Reading the interface between an antibody and a PepSY domain

The target is a PepSY domain-containing protein, or possibly one domain of it. Its binding site combines a helical surface with neighbouring strands and loops. Our binder is an antibody Fv with a heavy chain (HC) and a light chain (LC).

Target sequence: MATQKEVLENLVNQDEVLYWAHKNGVNLEAFSGGFYVDHEWQVNIDTEGKIVSVERRLDEPREL

Starting binder: VH: DVHLQESGPGLVKPSQSLSLTCYVTGYSDDDLYYETWIRQFPGNKLEWMGYIITESIIDYNPSLKNRISITRDTSKNQFFLKLNSVTAEDTASYYCAARLVDPYVFKEYWGQGTTLTVSS VL: QIVLTQSPAIMSASPGEKVTLTCSASSTVSSYPLYWYQQKPGSSPKLWIYSTSNLASGVPARFSGSGSGTSYSLTISSLEAEDGASYFCHQDSSGRWTFGGGTKLEIK

Every structure and outcome here is computed, and none has been confirmed by experiment. Numbering runs sequentially along each chain. Binder residues carry HC or LC, and unprefixed residues belong to the target.

At the start, HC Y34 hydrogen-bonds to Q14 and D15, and HC Y51 to Q14. Other HC side chains rest against the helical residues E16, L18, Y19 and H22 and the strand residues L28, A30 and F35. The LC meets the loops at N13, E48 and G49. Each design modifies the current lead, the best binder so far.

In CDR-H1, HC L32 rests against H22, and in CDR-H2, HC I53 rests against L18. Is the HC L32Y + HC I53A design predicted to hold onto the target as well as before?

Result: No, less well, and it has no reliable placement. Crowding near H22 or lost hydrophobic contact with L18 could be responsible, but the two mutations cannot be separated.

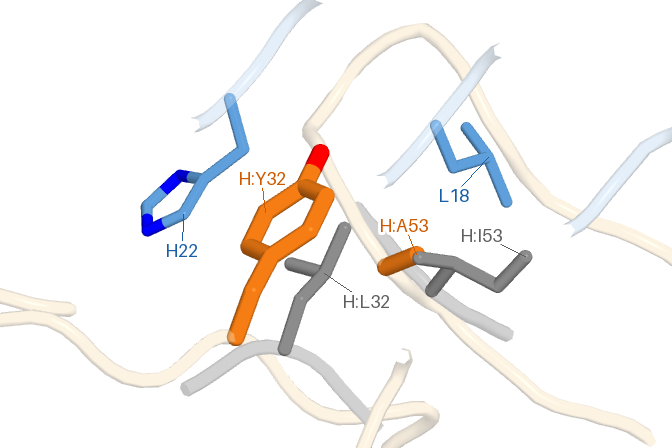
HC L32Y + HC I53A near L18 and H22, with old side chains gray, new ones orange and target residues blue. Dashes in these pictures mark polar contacts in a single prediction; the text counts only contacts that most of the models share.

HC V101, in CDR-H3, also touches L18. If you try HC V101F, what predicted outcome for binding would you anticipate?

Result: A decline, with the binding arrangement left uncertain. The space beside L18 may suit a compact valine better than an aromatic ring.

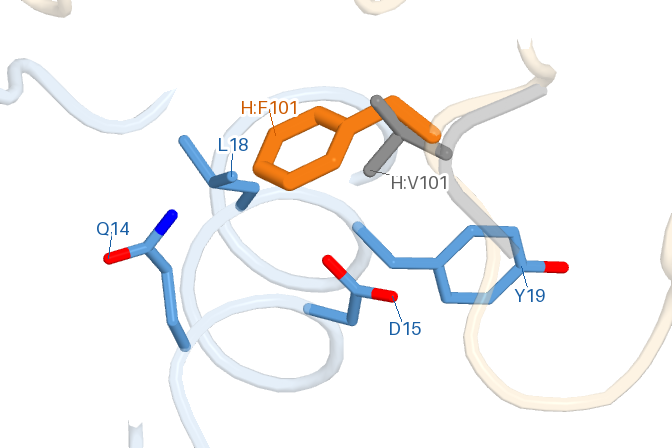
HC V101F laid onto the earlier pose, with Q14, D15, L18 and Y19.

HC P103 in CDR-H3 lies against E16 and Y19, while LC G95 in CDR-L3 grazes Q14. Would HC P103V + LC G95Y be a stronger or a weaker predicted binder?

Result: Weaker, it seems, and no dependable complex emerges. Proline and glycine both influence backbone shape, so either replacement could disturb its loop.

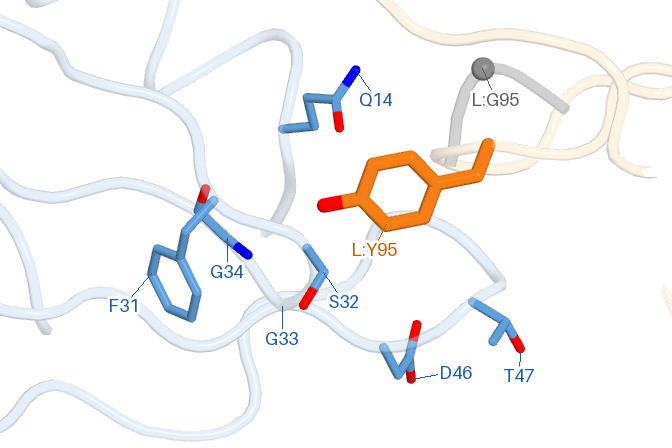
LC G95Y laid onto the earlier pose, with target residues including Q14, F31 and T47.

Now LC G95, at the edge of Q14, changes alone. Is LC G95E expected to hold on as well as the current lead?

Result: No, it holds less well in the prediction, and its position is unclear. Both designs replacing this glycine lose ground, suggesting limited room or a need for glycine's flexibility.

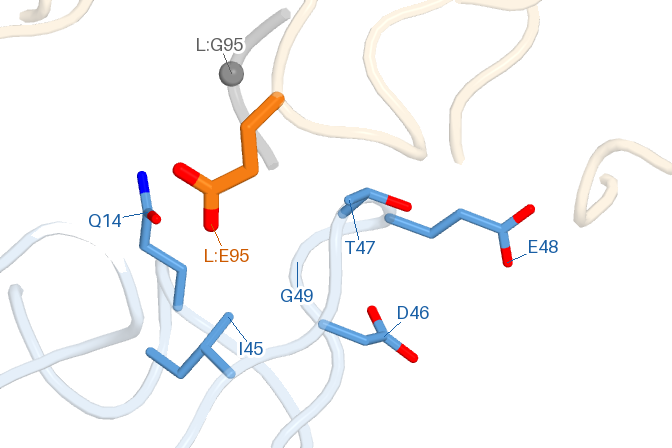
LC G95E laid onto the earlier pose, near Q14 and the stretch from I45 to G49.

The starting binder is still the current lead, and its LC S93, in CDR-L3, sits against E48. What would you anticipate from LC S93I?

Result: A large predicted improvement, making this the current lead. Isoleucine still meets E48, perhaps covering the nonpolar stem of the glutamate better than serine can. Elsewhere, HC R99 gains a salt bridge to D15 and LC Y32 settles against K50, while HC I57 leaves L18. Some of the benefit may come from this wider adjustment.

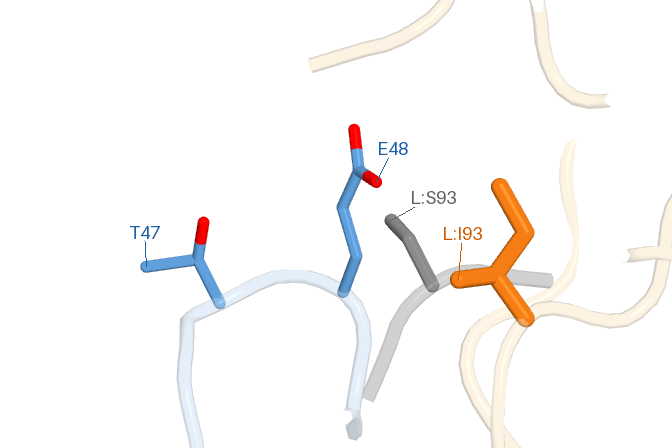
LC S93I beside T47 and E48.

HC S56, in CDR-H2, only brushes A30. Would HC S56L make a stronger or a weaker candidate?

Result: Stronger, by prediction, and the mutation is carried forward. The leucine makes no consistent target contact, so the contacts do not explain the gain.

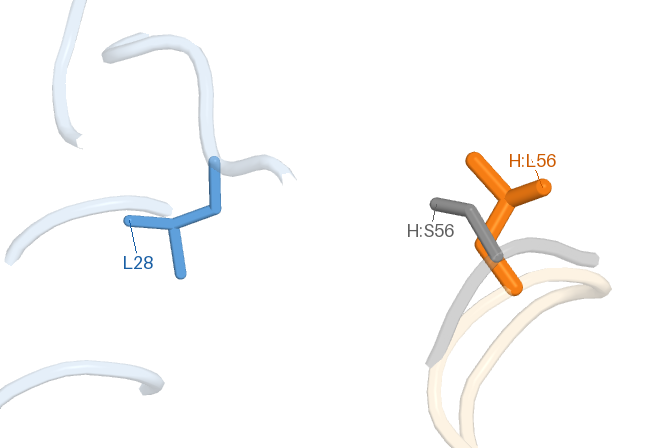
HC S56L near L28.

HC D30, in CDR-H1, makes backbone hydrogen bonds with H22 and K23. Does HC D30N hold on as well in the model?

Result: Yes, about as well, and the current lead stays. Both bonds persist with the similarly shaped, neutral asparagine, suggesting that the charge is dispensable.

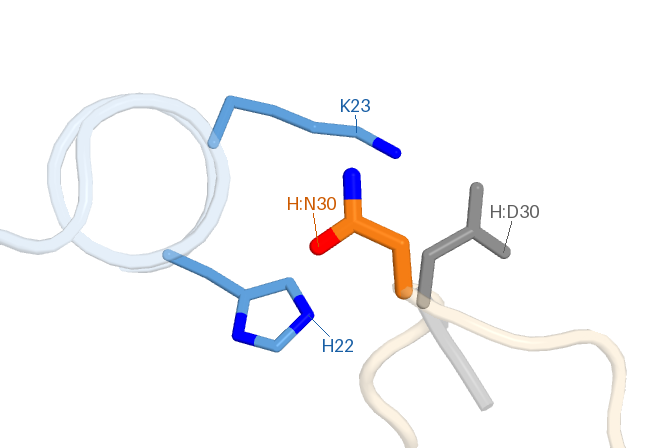
HC D30N beside H22 and K23.

LC S94, in CDR-L3, lies against Q14 and makes a backbone hydrogen bond with it. What would you expect from LC S94N?

Result: A decline in predicted binding. Asparagine keeps both interactions and also touches G49, so the contacts offer no clear cause. An added contact need not be a favorable one.

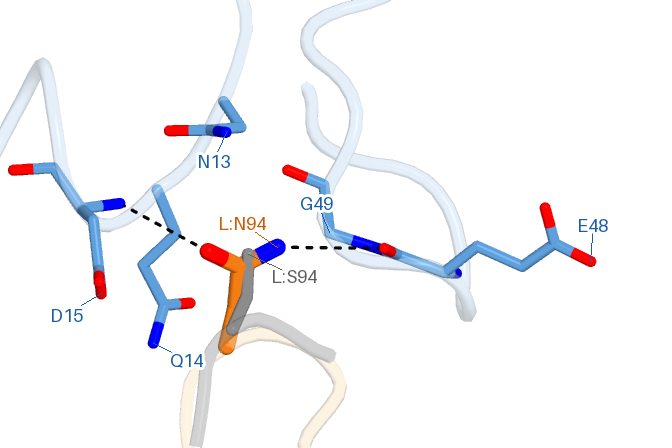
LC S94N among N13, Q14, D15, E48 and G49.

HC Y104 in CDR-H3 leans on Y19. LC Y32 in CDR-L1 hydrogen-bonds to the E48 backbone and rests against K50. Would HC Y104W + LC Y32E be stronger or weaker?

Result: Neither; predicted binding seems equivalent, and the pair is not kept. Tryptophan preserves the Y19 contact, while glutamate loses the E48 and K50 interactions and just grazes N13. Both mutations may be neutral, or their effects may cancel.

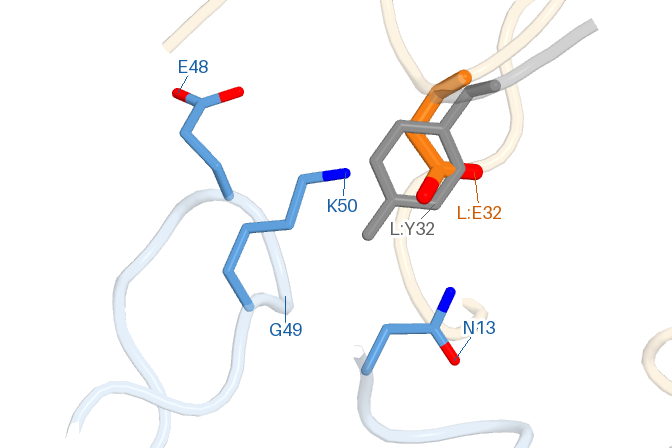
LC Y32E with N13, E48, G49 and K50.

The current lead thus retains LC Y32, against K50 and bonded to the E48 backbone. Is LC Y32W predicted to hold on as well?

Result: No, far less well. The binder shifts, and tryptophan finds no lasting contact. Since the design with glutamate also loses the tyrosine's interactions without suffering, the larger ring seems a likelier cause than the missing bond alone, though that design's second mutation clouds the comparison.

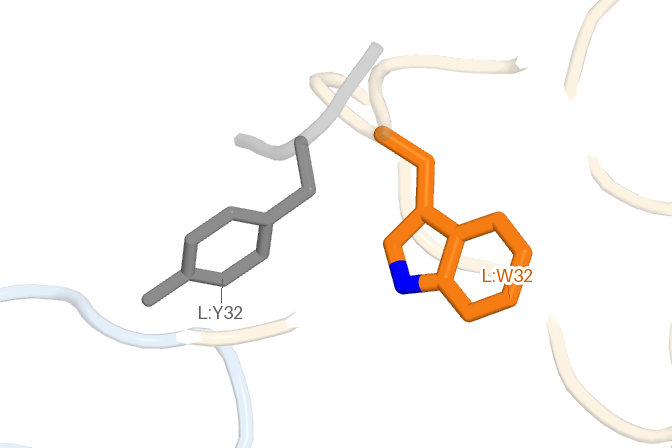
LC Y32W, with the old binder laid onto the new pose and no target residue close enough to draw.

Return to HC D30 and its backbone bonds with H22 and K23. What would you anticipate from HC D30T?

Result: A large decline in predicted binding, with no trustworthy placement. Asparagine is tolerated here, so lost charge is an unlikely explanation. Threonine branches next to the backbone and may distort the loop.

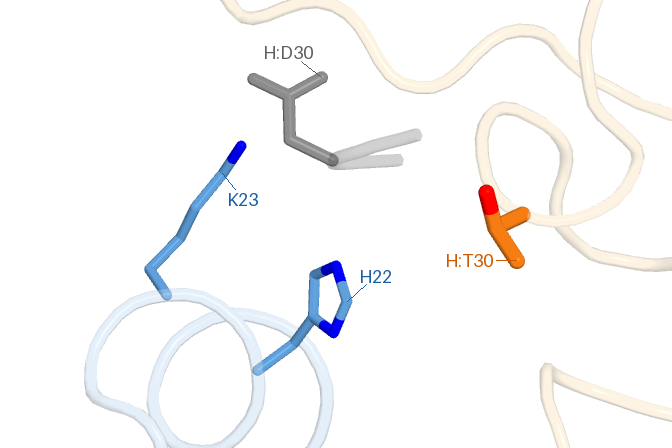
HC D30T laid onto the earlier pose, beside H22 and K23.

In CDR-H2, HC Y51 hydrogen-bonds to Q14 and HC I57 touches F35. Would HC Y51D + HC I57T be a stronger or a weaker candidate?

Result: Much weaker, the prediction suggests, and the complex is poorly defined. Aspartate may be too short to reach Q14, and threonine offers F35 less nonpolar surface, but neither can be blamed individually.

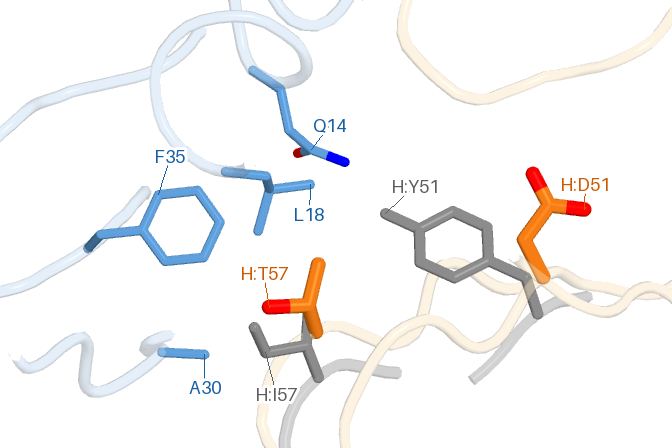
HC Y51D + HC I57T laid onto the earlier pose, with Q14, L18, A30 and F35.

HC P103 still lies against E16 and Y19. Does HC P103I hold on as well in the model?

Result: No, less well. Isoleucine touches the same residues and HC I57 gains contact with A30, but HC D30 loses its backbone bond with K23. Proline's rigidity may help position the binder, which also fits the earlier design containing valine here.

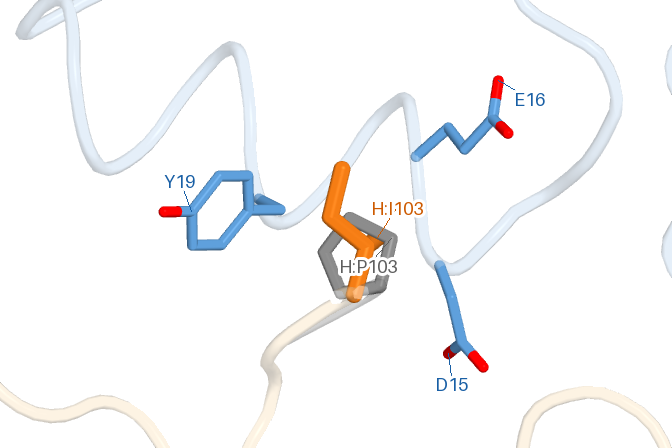
HC P103I beside D15, E16 and Y19.

HC D31, in CDR-H1, makes only glancing contact with H22 and K23. What would you expect from HC D31Q?

Result: A decline in predicted binding. Glutamine brushes only H22, and so small a change in contacts leaves the cause uncertain.

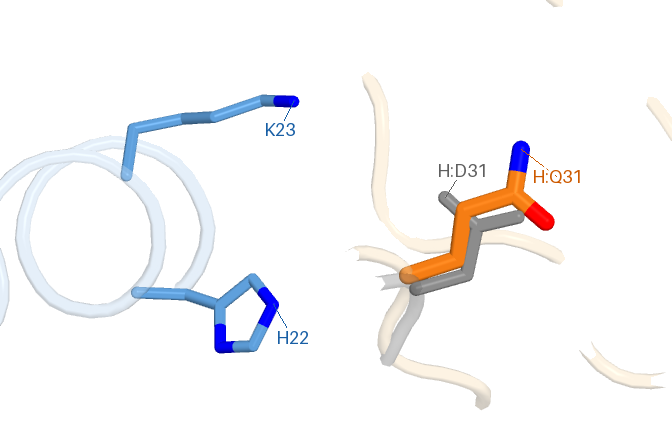
HC D31Q near H22 and K23.

HC I57 rests on F35, while LC S30, in CDR-L1, has no regular target contact. Would HC I57L + LC S30D be stronger or weaker?

Result: Stronger, by prediction, and both mutations enter the current lead. HC L57 only skims Q14, A30 and F35, and LC D30 finds no stable partner. Elsewhere, HC L32 meets L18 as HC Y34 and HC I53 leave it, HC L56 reaches L28, and LC S94 hydrogen-bonds to the E48 backbone. The gain may reflect this repacking, with neither mutation credited alone.

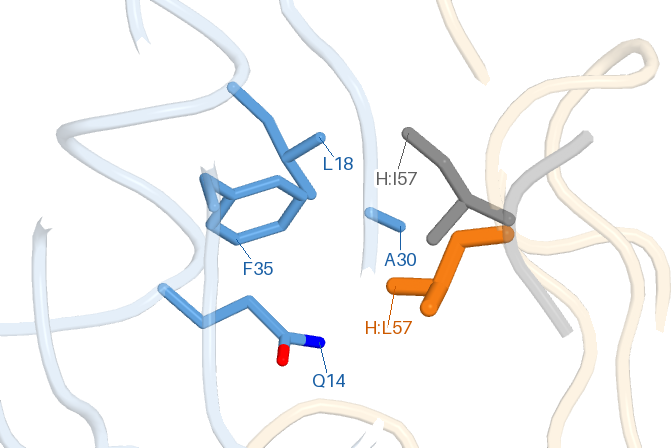
HC I57L with Q14, L18, A30 and F35.

HC D102, in CDR-H3, sits against Y19. Is HC D102G predicted to hold on as well as before?

Result: No, less well. Glycine scarcely reaches D15 and Y19, and the salt bridge between HC R99 and D15 disappears. Aspartate may support a loop shape that positions the arginine.

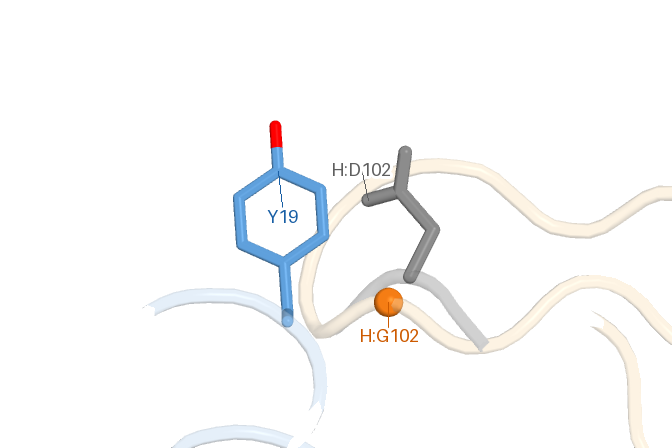
HC D102G beside Y19.

In the current lead, HC D31 now forms a salt bridge with K23. What would you anticipate from HC D31V?

Result: Essentially no change in predicted binding, and aspartate stays. Valine merely grazes H22 and K23, so the bridge seems to add little overall. Charge alone is therefore a poor explanation for the glutamine result, although that comes from an earlier lead.

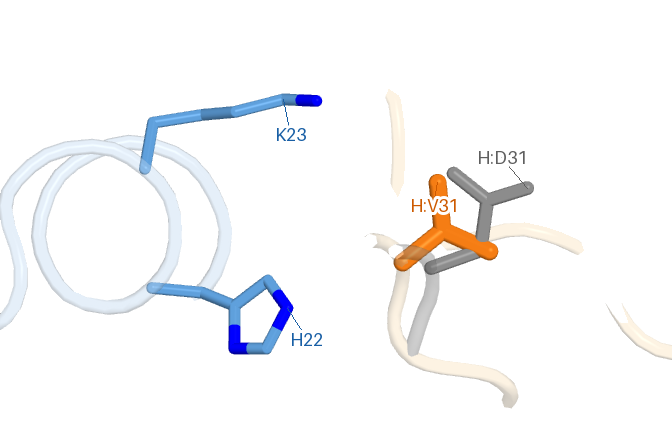
HC D31V near H22 and K23.

The best design overall carries HC S56L + HC I57L + LC S30D + LC S93I. It is predicted to bind far better than the start, with a confidently modelled interface.

Final binder: VH: DVHLQESGPGLVKPSQSLSLTCYVTGYSDDDLYYETWIRQFPGNKLEWMGYIITELLIDYNPSLKNRISITRDTSKNQFFLKLNSVTAEDTASYYCAARLVDPYVFKEYWGQGTTLTVSS VL: QIVLTQSPAIMSASPGEKVTLTCSASSTVDSYPLYWYQQKPGSSPKLWIYSTSNLASGVPARFSGSGSGTSYSLTISSLEAEDGASYFCHQDISGRWTFGGGTKLEIK

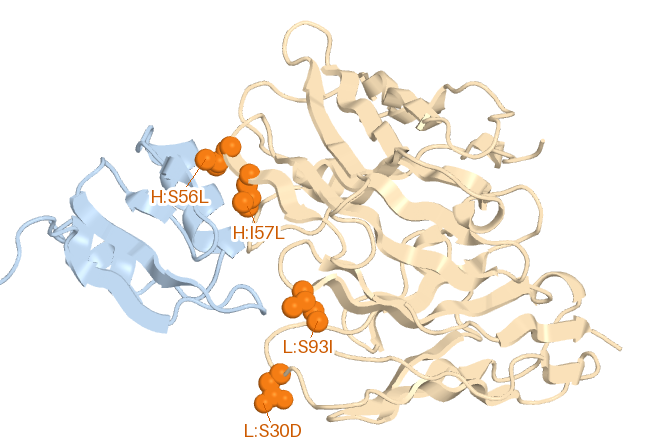
The final complex, with the target pale blue, the binder pale orange and side chains that differ from the start as orange spheres.

Against this target, the predictions favor polar partners for Q14 and D15, supplied by HC Y34, HC Y51, HC R99 and the small LC S94. Beside them, aliphatic HC L32 and HC V101 cover L18, while HC D102, HC P103 and an aromatic residue at HC 104 meet Y19. Aspartate or asparagine at HC 30 preserves the backbone bonds with H22 and K23. At the target's loop, the predictions favor isoleucine at LC 93 against E48, with LC Y32 alongside K50. Near the strands they favor leucine at HC 56, and HC I57L in combination with LC S30D.

The predictions argue against phenylalanine at HC 101, tryptophan at LC 32, threonine at HC 30, glutamine at HC 31 and asparagine at LC 94. They also disfavor placing small polar residues at HC 51 and HC 57 together, or replacing LC G95, HC D102 or HC P103, whose value may lie as much in shaping their loops as in touching the target.